Scientist: The target is a Dabb family protein from Alicyclobacillus: MVEHVVLFKFGPHTTDEQMQECIEKAATLQDEIPGIVDFVAGRDFSGRNQGFQVGLTVRFKDREALDHYIPHPKHQEFVQYTLDIGRQDIIVLDFEI

The starting nanobody, numbered sequentially along its chain, is: EVQLLESGGGEVQPGGSLRLSCAASGFTFSKYINSWYRQAPGKQREWVSTILSRGRTYYAESVKGRFTISRDNAKNTLYLQMSSLRAEDTAVYYCATLRFPDGDGSGRSTRYWGQGTLVTVKP

Folding the sequences together gives this model.
């Protein structure tokens, strides 16, 4: 299985409501894109985030599932949504588990 | 325990209308992501519509302008108003919910599915 970890940095005008909707839209990808085994997300509460306020993890059944996820039209719509609400940066980690 | 029960399916003529309902027990719809899916015989389940926890709605292209998703928080009920029905809309329709542990969209999301209700649009 593969763990796909993403941290989002949003700009100063992105609202808490928009960040909440970001998490919810990401969660719906479980029902639209095959090969997702598990999904976890949340807002940082620690303050040690270096400006990255939202995190999610997506567990894929294998590397092929991740490779098909990246170009998937529904994933691309989600990526565009994050840009539309003020995403300034992301960090991505992919590792086998 | 979370349970979802769909109702309102049946037979209808082309161009007709139906309203599907999904009653929830064991949780409150207003804190979760609610969706409708459908599955025609021999086909994969396909997404129809979603309403987010704060009420923003999304639709599959094939149903835009004909179907309306809504939620009555007081009745804890999800609806799908279907109009201008076509033969291609014939399917079992499923209510689905994505639930977060605290209802605030944080943590591990869990999917729940109803048993389905059949919609048949006559040729």

All structures and binding effects here are computed rather than measured, and could be mistaken.

In the first round, does Tyr58Asp make the binder bind the target better?

Colleague: Yes, predicted binding goes up, and this becomes the current lead. Tyr58 in CDR2 rests against target Lys25, whereas Asp58 gives that up and sits near the like charge of target Glu77, which hardly explains a gain. Elsewhere, binder Ser106 gains a hydrogen bond to the backbone of target Arg43, while binder Tyr37 loses its bond to target Asp31 and binder Phe100 leaves target Phe39.

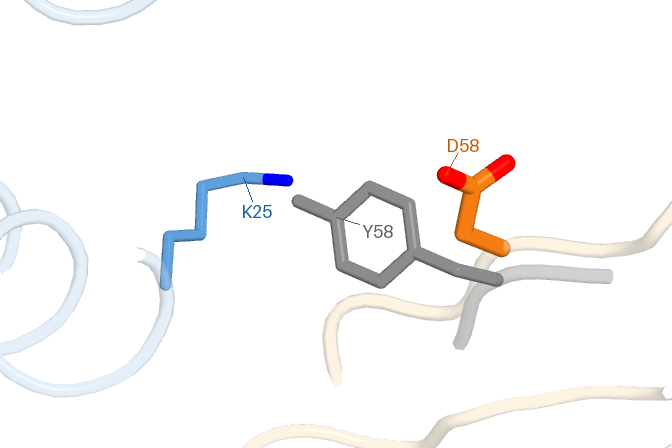
Tyr58Asp beside target Lys25, with the old side chain gray, the new one orange and the target residue blue. Only one of the repeated predictions is pictured each time, with dashes for its possible hydrogen bonds; the text follows the consensus of the predictions, so the two can differ.

Scientist: Does Arg56Gln+Leu98Lys+Asp104Asn improve recognition of the target?

Colleague: No, predicted recognition worsens. Binder position 56 trades a salt bridge with target Glu21 for a hydrogen bond to Lys25. In CDR3, position 98 trades packing against target Ala27 and Thr28 for polar contacts with Gln30 and Asp31, while position 104 only grazes the target either way. The new polar contacts may not repay what is lost, though no swap is isolated.

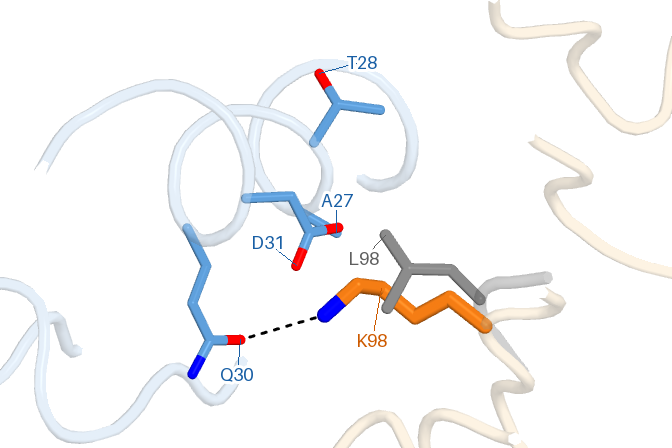
Leu98Lys with target Ala27, Thr28, Gln30 and Asp31.

Scientist: Does Ser53Thr+Arg56Ser+Ser109Pro reduce the binder's hold on the target?

Colleague: No, the modelled hold becomes firmer, and all three swaps join the current lead. Binder Thr53 keeps serine's hydrogen bonds to target Glu24 and, with an extra methyl group, also packs against it. Binder Pro109 gives up a hydrogen bond to target Gln30 to lie against Phe39. The added packing may outweigh the salt bridge that binder position 56 loses with target Glu21.

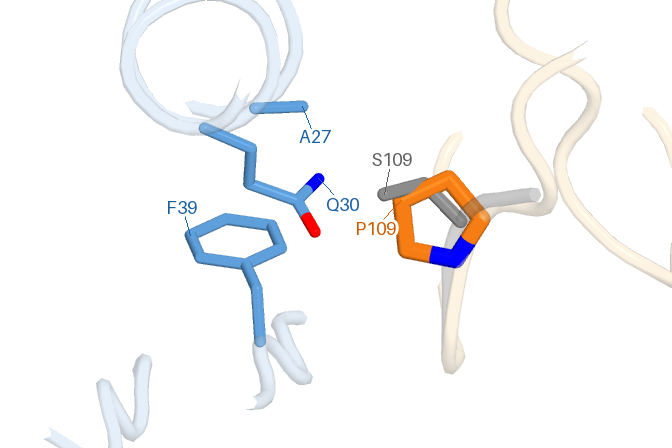
Ser109Pro with target Ala27, Gln30 and Phe39.

Scientist: Does the Leu52Gly variant bind less or more avidly than the current lead?

Colleague: Far less avidly, by prediction. Leu52 in CDR2 lies against Glu21 and Lys25 on a target helix. With glycine, the binder cannot be placed reliably, plausibly because removing the side chain empties that contact and loosens the loop.

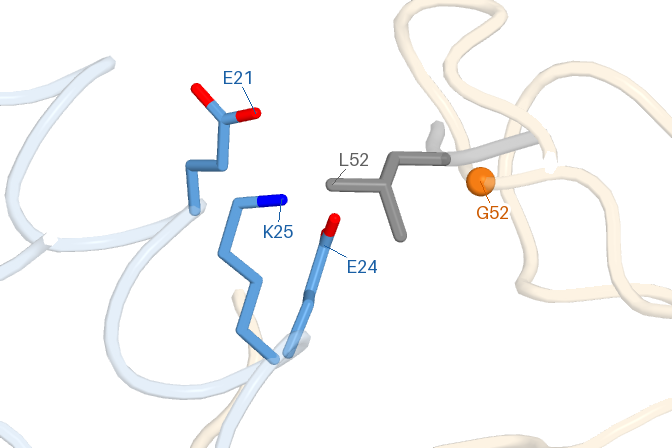
Leu52Gly with target Glu21, Glu24 and Lys25.

Scientist: Does Leu98Glu make it bind better?

Colleague: No, it is predicted to bind far worse. Binder Leu98 covers target Ala27 and Thr28, and the variant has no dependable bound arrangement. Glutamate would probably bury a charge on that small patch, close to the negative target Asp31.

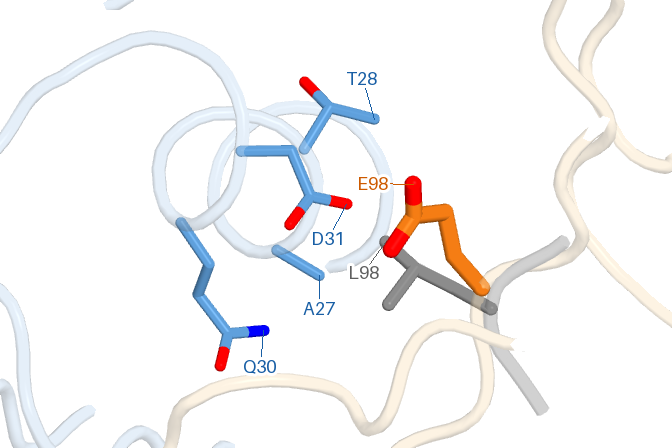
Leu98Glu laid onto the earlier design's pose, with target Ala27, Thr28, Gln30 and Asp31.

Scientist: Does Leu52Lys confer improved recognition?

Colleague: No, computed recognition worsens sharply. Binder Lys52 still packs against the target helix, at Glu24 and Lys25, but brings its positive charge close to that of Lys25. Binder Lys64 also ends up near target Lys74. Repulsion is a likely cost, even on a helix rich in glutamates.

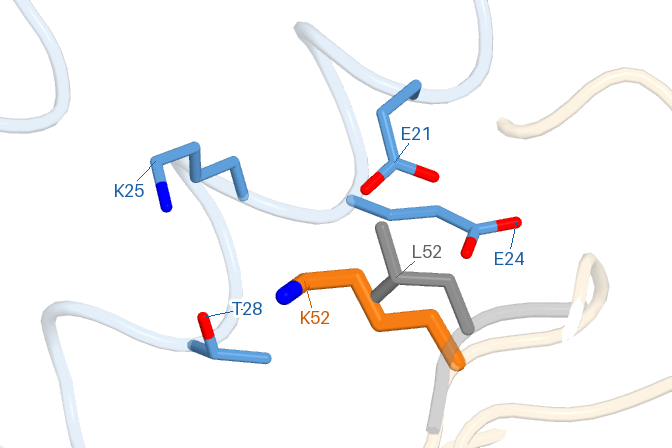
Leu52Lys with target Glu21, Glu24, Lys25 and Thr28.

Scientist: Does Ser56Asp+Gly107Pro+Arg111Tyr weaken the hold?

Colleague: Yes, the predicted hold is greatly reduced, and no trustworthy complex emerges. In the current lead, Gly107 bonds backbone to backbone with target Ala41, Arg111 forms a salt bridge with target Asp31, and Ser56 brushes target Glu21. Proline lacks a backbone amide hydrogen, tyrosine lacks the positive charge, and aspartate could repel Glu21, so any of them might contribute.

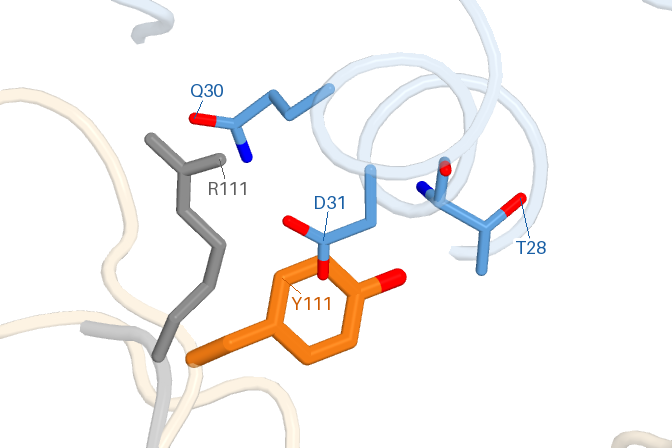
Arg111Tyr laid onto the earlier design's pose, with target Thr28, Gln30 and Asp31.

Scientist: Does Leu52Glu+Thr53Lys+Gly105Ser bind less or more avidly than the current lead?

Colleague: Far less avidly, in the prediction. The new contacts look attractive: binder Glu52 and Lys53 form salt bridges with target Lys25 and Glu24, and binder Ser105 bonds to target Gln20 and Glu24, where glycine bonded only to Gln20. But the binder loses Leu52's packing and Thr53's hydrogen bonds. Charged groups pay to shed water, so these salt bridges may be poor replacements.

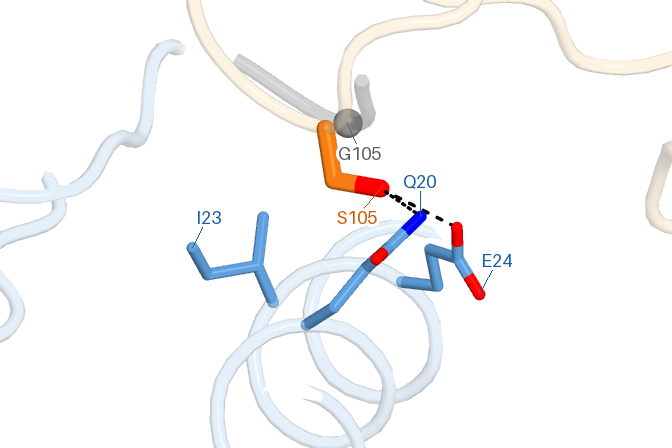
Gly105Ser with target Gln20, Ile23 and Glu24.

Scientist: Does Ile33Tyr+Leu52Arg+Asp58Gly give better binding?

Colleague: No, predicted binding falls steeply, leaving the binder's placement uncertain. Ile33 in CDR1 normally touches target Glu24 and Thr28, on the helix that binder Leu52 also covers. Two larger side chains may crowd that surface, and arginine could repel target Lys25. The effect of glycine at binder position 58 cannot be separated out.

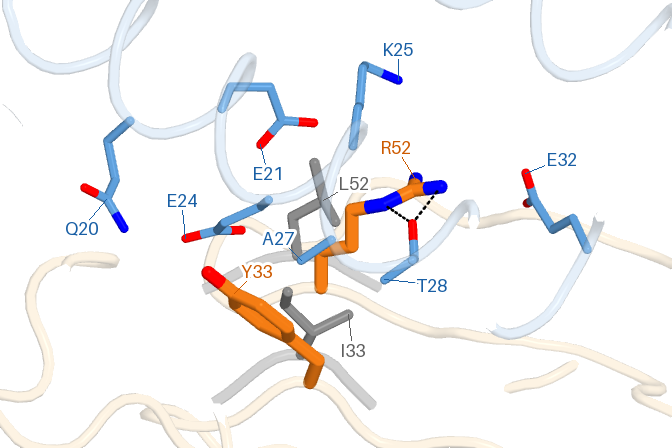
Leu52Arg+Ile33Tyr with target residues including Glu21, Glu24, Lys25 and Thr28.

Scientist: Does Leu52Tyr+Ser106Thr+Gly107Leu improve recognition?

Colleague: No, modelled recognition is much worse. Binder Tyr52 spans target Glu21, Glu24 and Lys25, binder Thr106 gains packing against target Val40, and binder Leu107 keeps the backbone bond to target Ala41. These contacts don't explain the drop. Replacing glycine might strain CDR3, but this round cannot assign the blame.

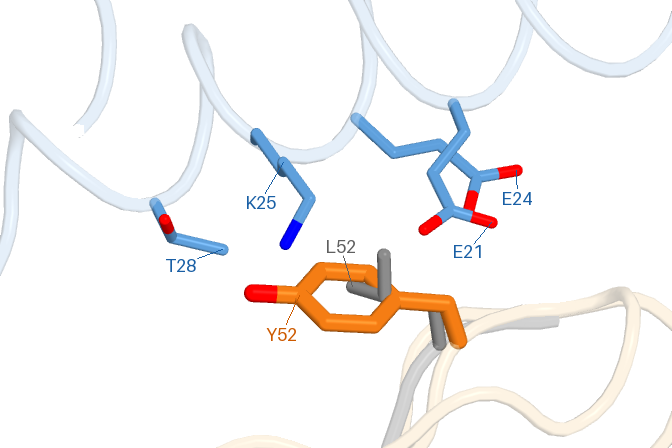
Leu52Tyr with target Glu21, Glu24, Lys25 and Thr28.

Scientist: Does Ile33His+Thr53Asn loosen the hold?

Colleague: Yes, the hold is expected to be far weaker. Binder Ile33 and Thr53 both press against target Glu24, with Thr53 also hydrogen bonding to it. The variant finds no convincing position, perhaps because histidine and asparagine cannot reproduce the fit of those compact, beta-branched side chains.

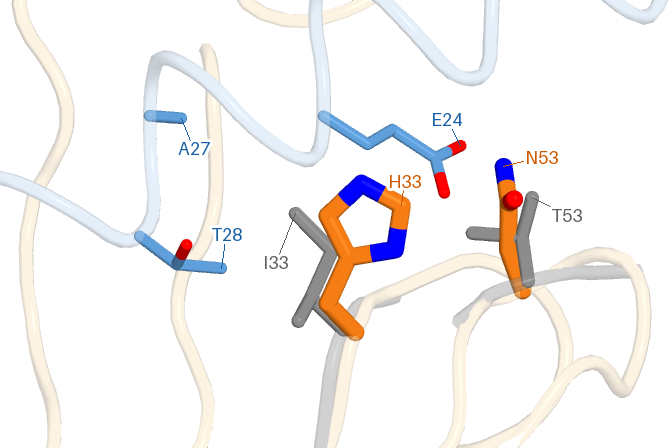
Ile33His+Thr53Asn laid onto the earlier design's pose, with target Glu24, Ala27 and Thr28.

Scientist: Does Ile33Val+Leu52Phe bind less or more avidly than the current lead?

Colleague: More avidly, by prediction, so both swaps are carried forward. Binder Phe52 covers target Glu24 as well as Glu21 and Lys25, whose side chains have nonpolar stems that a flat ring can rest on. The smaller binder Val33 keeps target Glu24 but releases Thr28, and binder Arg54 stops packing against target Glu17. Valine may make room for the ring, though neither swap is tested alone.

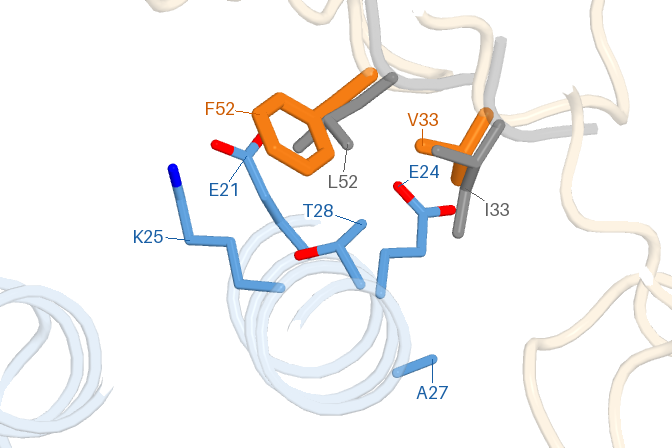
Leu52Phe+Ile33Val with target Glu21, Glu24, Lys25, Ala27 and Thr28.

Scientist: Does Asp102Asn make it bind better?

Colleague: No, predicted binding stays about the same, and the swap is not kept. Neither side chain at this CDR3 position makes lasting contact with the target, which probably explains why its charge matters little. Nearby, binder Gly103 gains a backbone hydrogen bond to target Gln20, while binder Phe100 loses its packing against target Ile23.

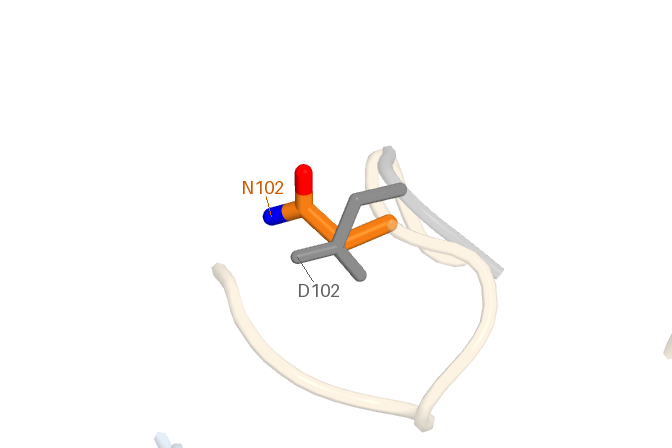
Asp102Asn, with no target residue close enough to be drawn.

Scientist: Does Phe52Ser confer improved recognition?

Colleague: No, predicted recognition worsens greatly. Where the ring lay across the target helix, serine only skims Glu21 and Glu24, and binder Leu98 also loses its packing against target Thr28. As a single swap, this is good evidence that binder position 52 needs nonpolar bulk.

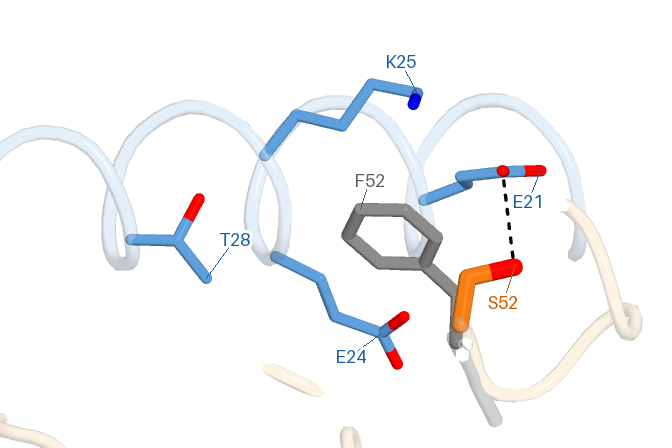
Phe52Ser with target Glu21, Glu24, Lys25 and Thr28.

Scientist: Does Ser56Asn+Asp58Gly+Phe100Met reduce the hold?

Colleague: Yes, the computed hold is much reduced, with no reliable binding geometry. In the current lead, Ser56 hydrogen bonds to target Glu21, Asp58 sits near target Glu77, and Phe100 nestles against target Ile23, Ala27 and Phe39. Flexible methionine may fill that hydrophobic patch less well than a ring, but the CDR2 swaps could matter too.

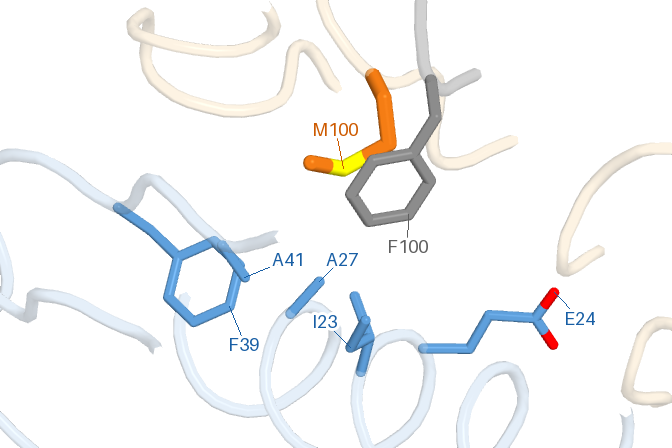
Phe100Met laid onto the earlier design's pose, with target residues including Ile23, Ala27 and Phe39.

Scientist: Does Pro109Ile+Arg111Asp bind less or more avidly than the current lead?

Colleague: It is predicted to bind far less avidly. Binder Pro109 leans on target Phe39 and binder Arg111 pairs with target Asp31, but the variant's contacts are too uncertain to read. Reversing the charge would likely turn attraction into repulsion, and losing proline may also relax the loop.

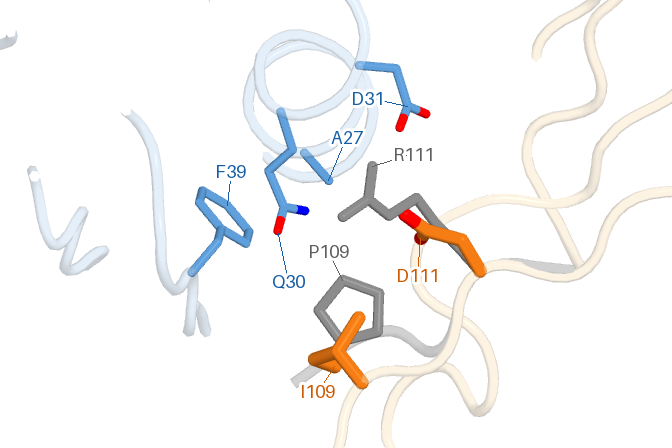
Pro109Ile+Arg111Asp laid onto the earlier design's pose, with target Ala27, Gln30, Asp31 and Phe39.

Scientist: Does Phe52Ala+Asp58Asn+Arg111Trp make it bind better?

Colleague: No, modelled binding is far worse, and the complex has no settled arrangement. The binder loses both the ring that covers the target helix and the charge that pairs with target Asp31. Any relief from neutralizing binder Asp58 near target Glu77 seems too small to compensate.

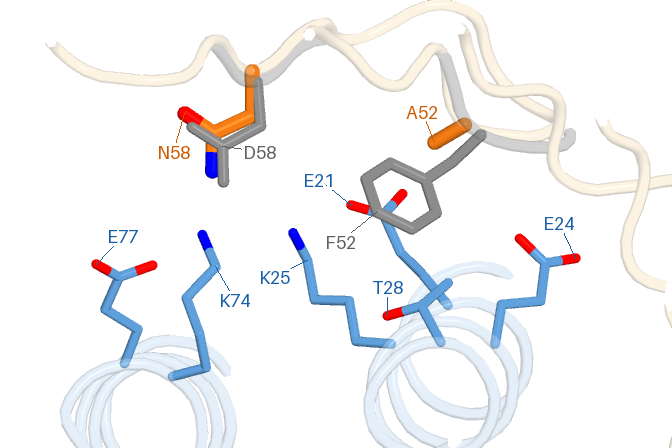
Phe52Ala+Asp58Asn laid onto the earlier design's pose, with target residues including Glu21, Glu24, Lys25 and Glu77.

Scientist: Which design is best overall?

Colleague: The one carrying Ile33Val+Leu52Phe+Ser53Thr+Arg56Ser+Tyr58Asp+Ser109Pro. It is predicted to bind far better than the starting nanobody, with a confidently modelled interface.

Its sequence is: EVQLLESGGGEVQPGGSLRLSCAASGFTFSKYVNSWYRQAPGKQREWVSTIFTRGSTDYAESVKGRFTISRDNAKNTLYLQMSSLRAEDTAVYYCATLRFPDGDGSGRPTRYWGQGTLVTVKP

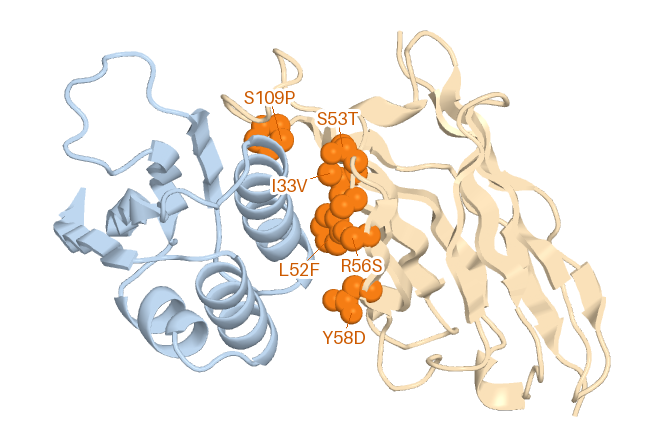
The whole final complex, with the target pale blue, the binder pale orange and the side chains that differ from the start as orange spheres.

Scientist: What does this target want from a binder?

Colleague: The predictions favor close packing along the target helix, despite its many charges. That means a large nonpolar side chain at binder position 52, best as phenylalanine paired with Val33, over target Glu21, Glu24 and Lys25. Beside it, the binder's small hydroxyl-bearing Thr53 and Ser56 bond to target Glu24 and Glu21. Aspartate is preferred to tyrosine at binder position 58, for unclear reasons.

In CDR3, the favored design keeps hydrophobic Leu98 on target Ala27 and Thr28, Phe100 on target Ile23, Ala27 and Phe39, and Pro109 on that same Phe39. Binder Gly107 bonds to the target strand at Ala41, while binder Arg108 and Arg111 pair with target Asp38 and Asp31. Of these CDR3 positions, only 98 is tested alone, so the case for the others is less direct.

The predictions argue against small or charged side chains at binder position 52 and against a charge at 98. More tentatively, they disfavor replacing the binder's Thr53, Gly107 or Arg111, and giving up snug packing just to add salt bridges.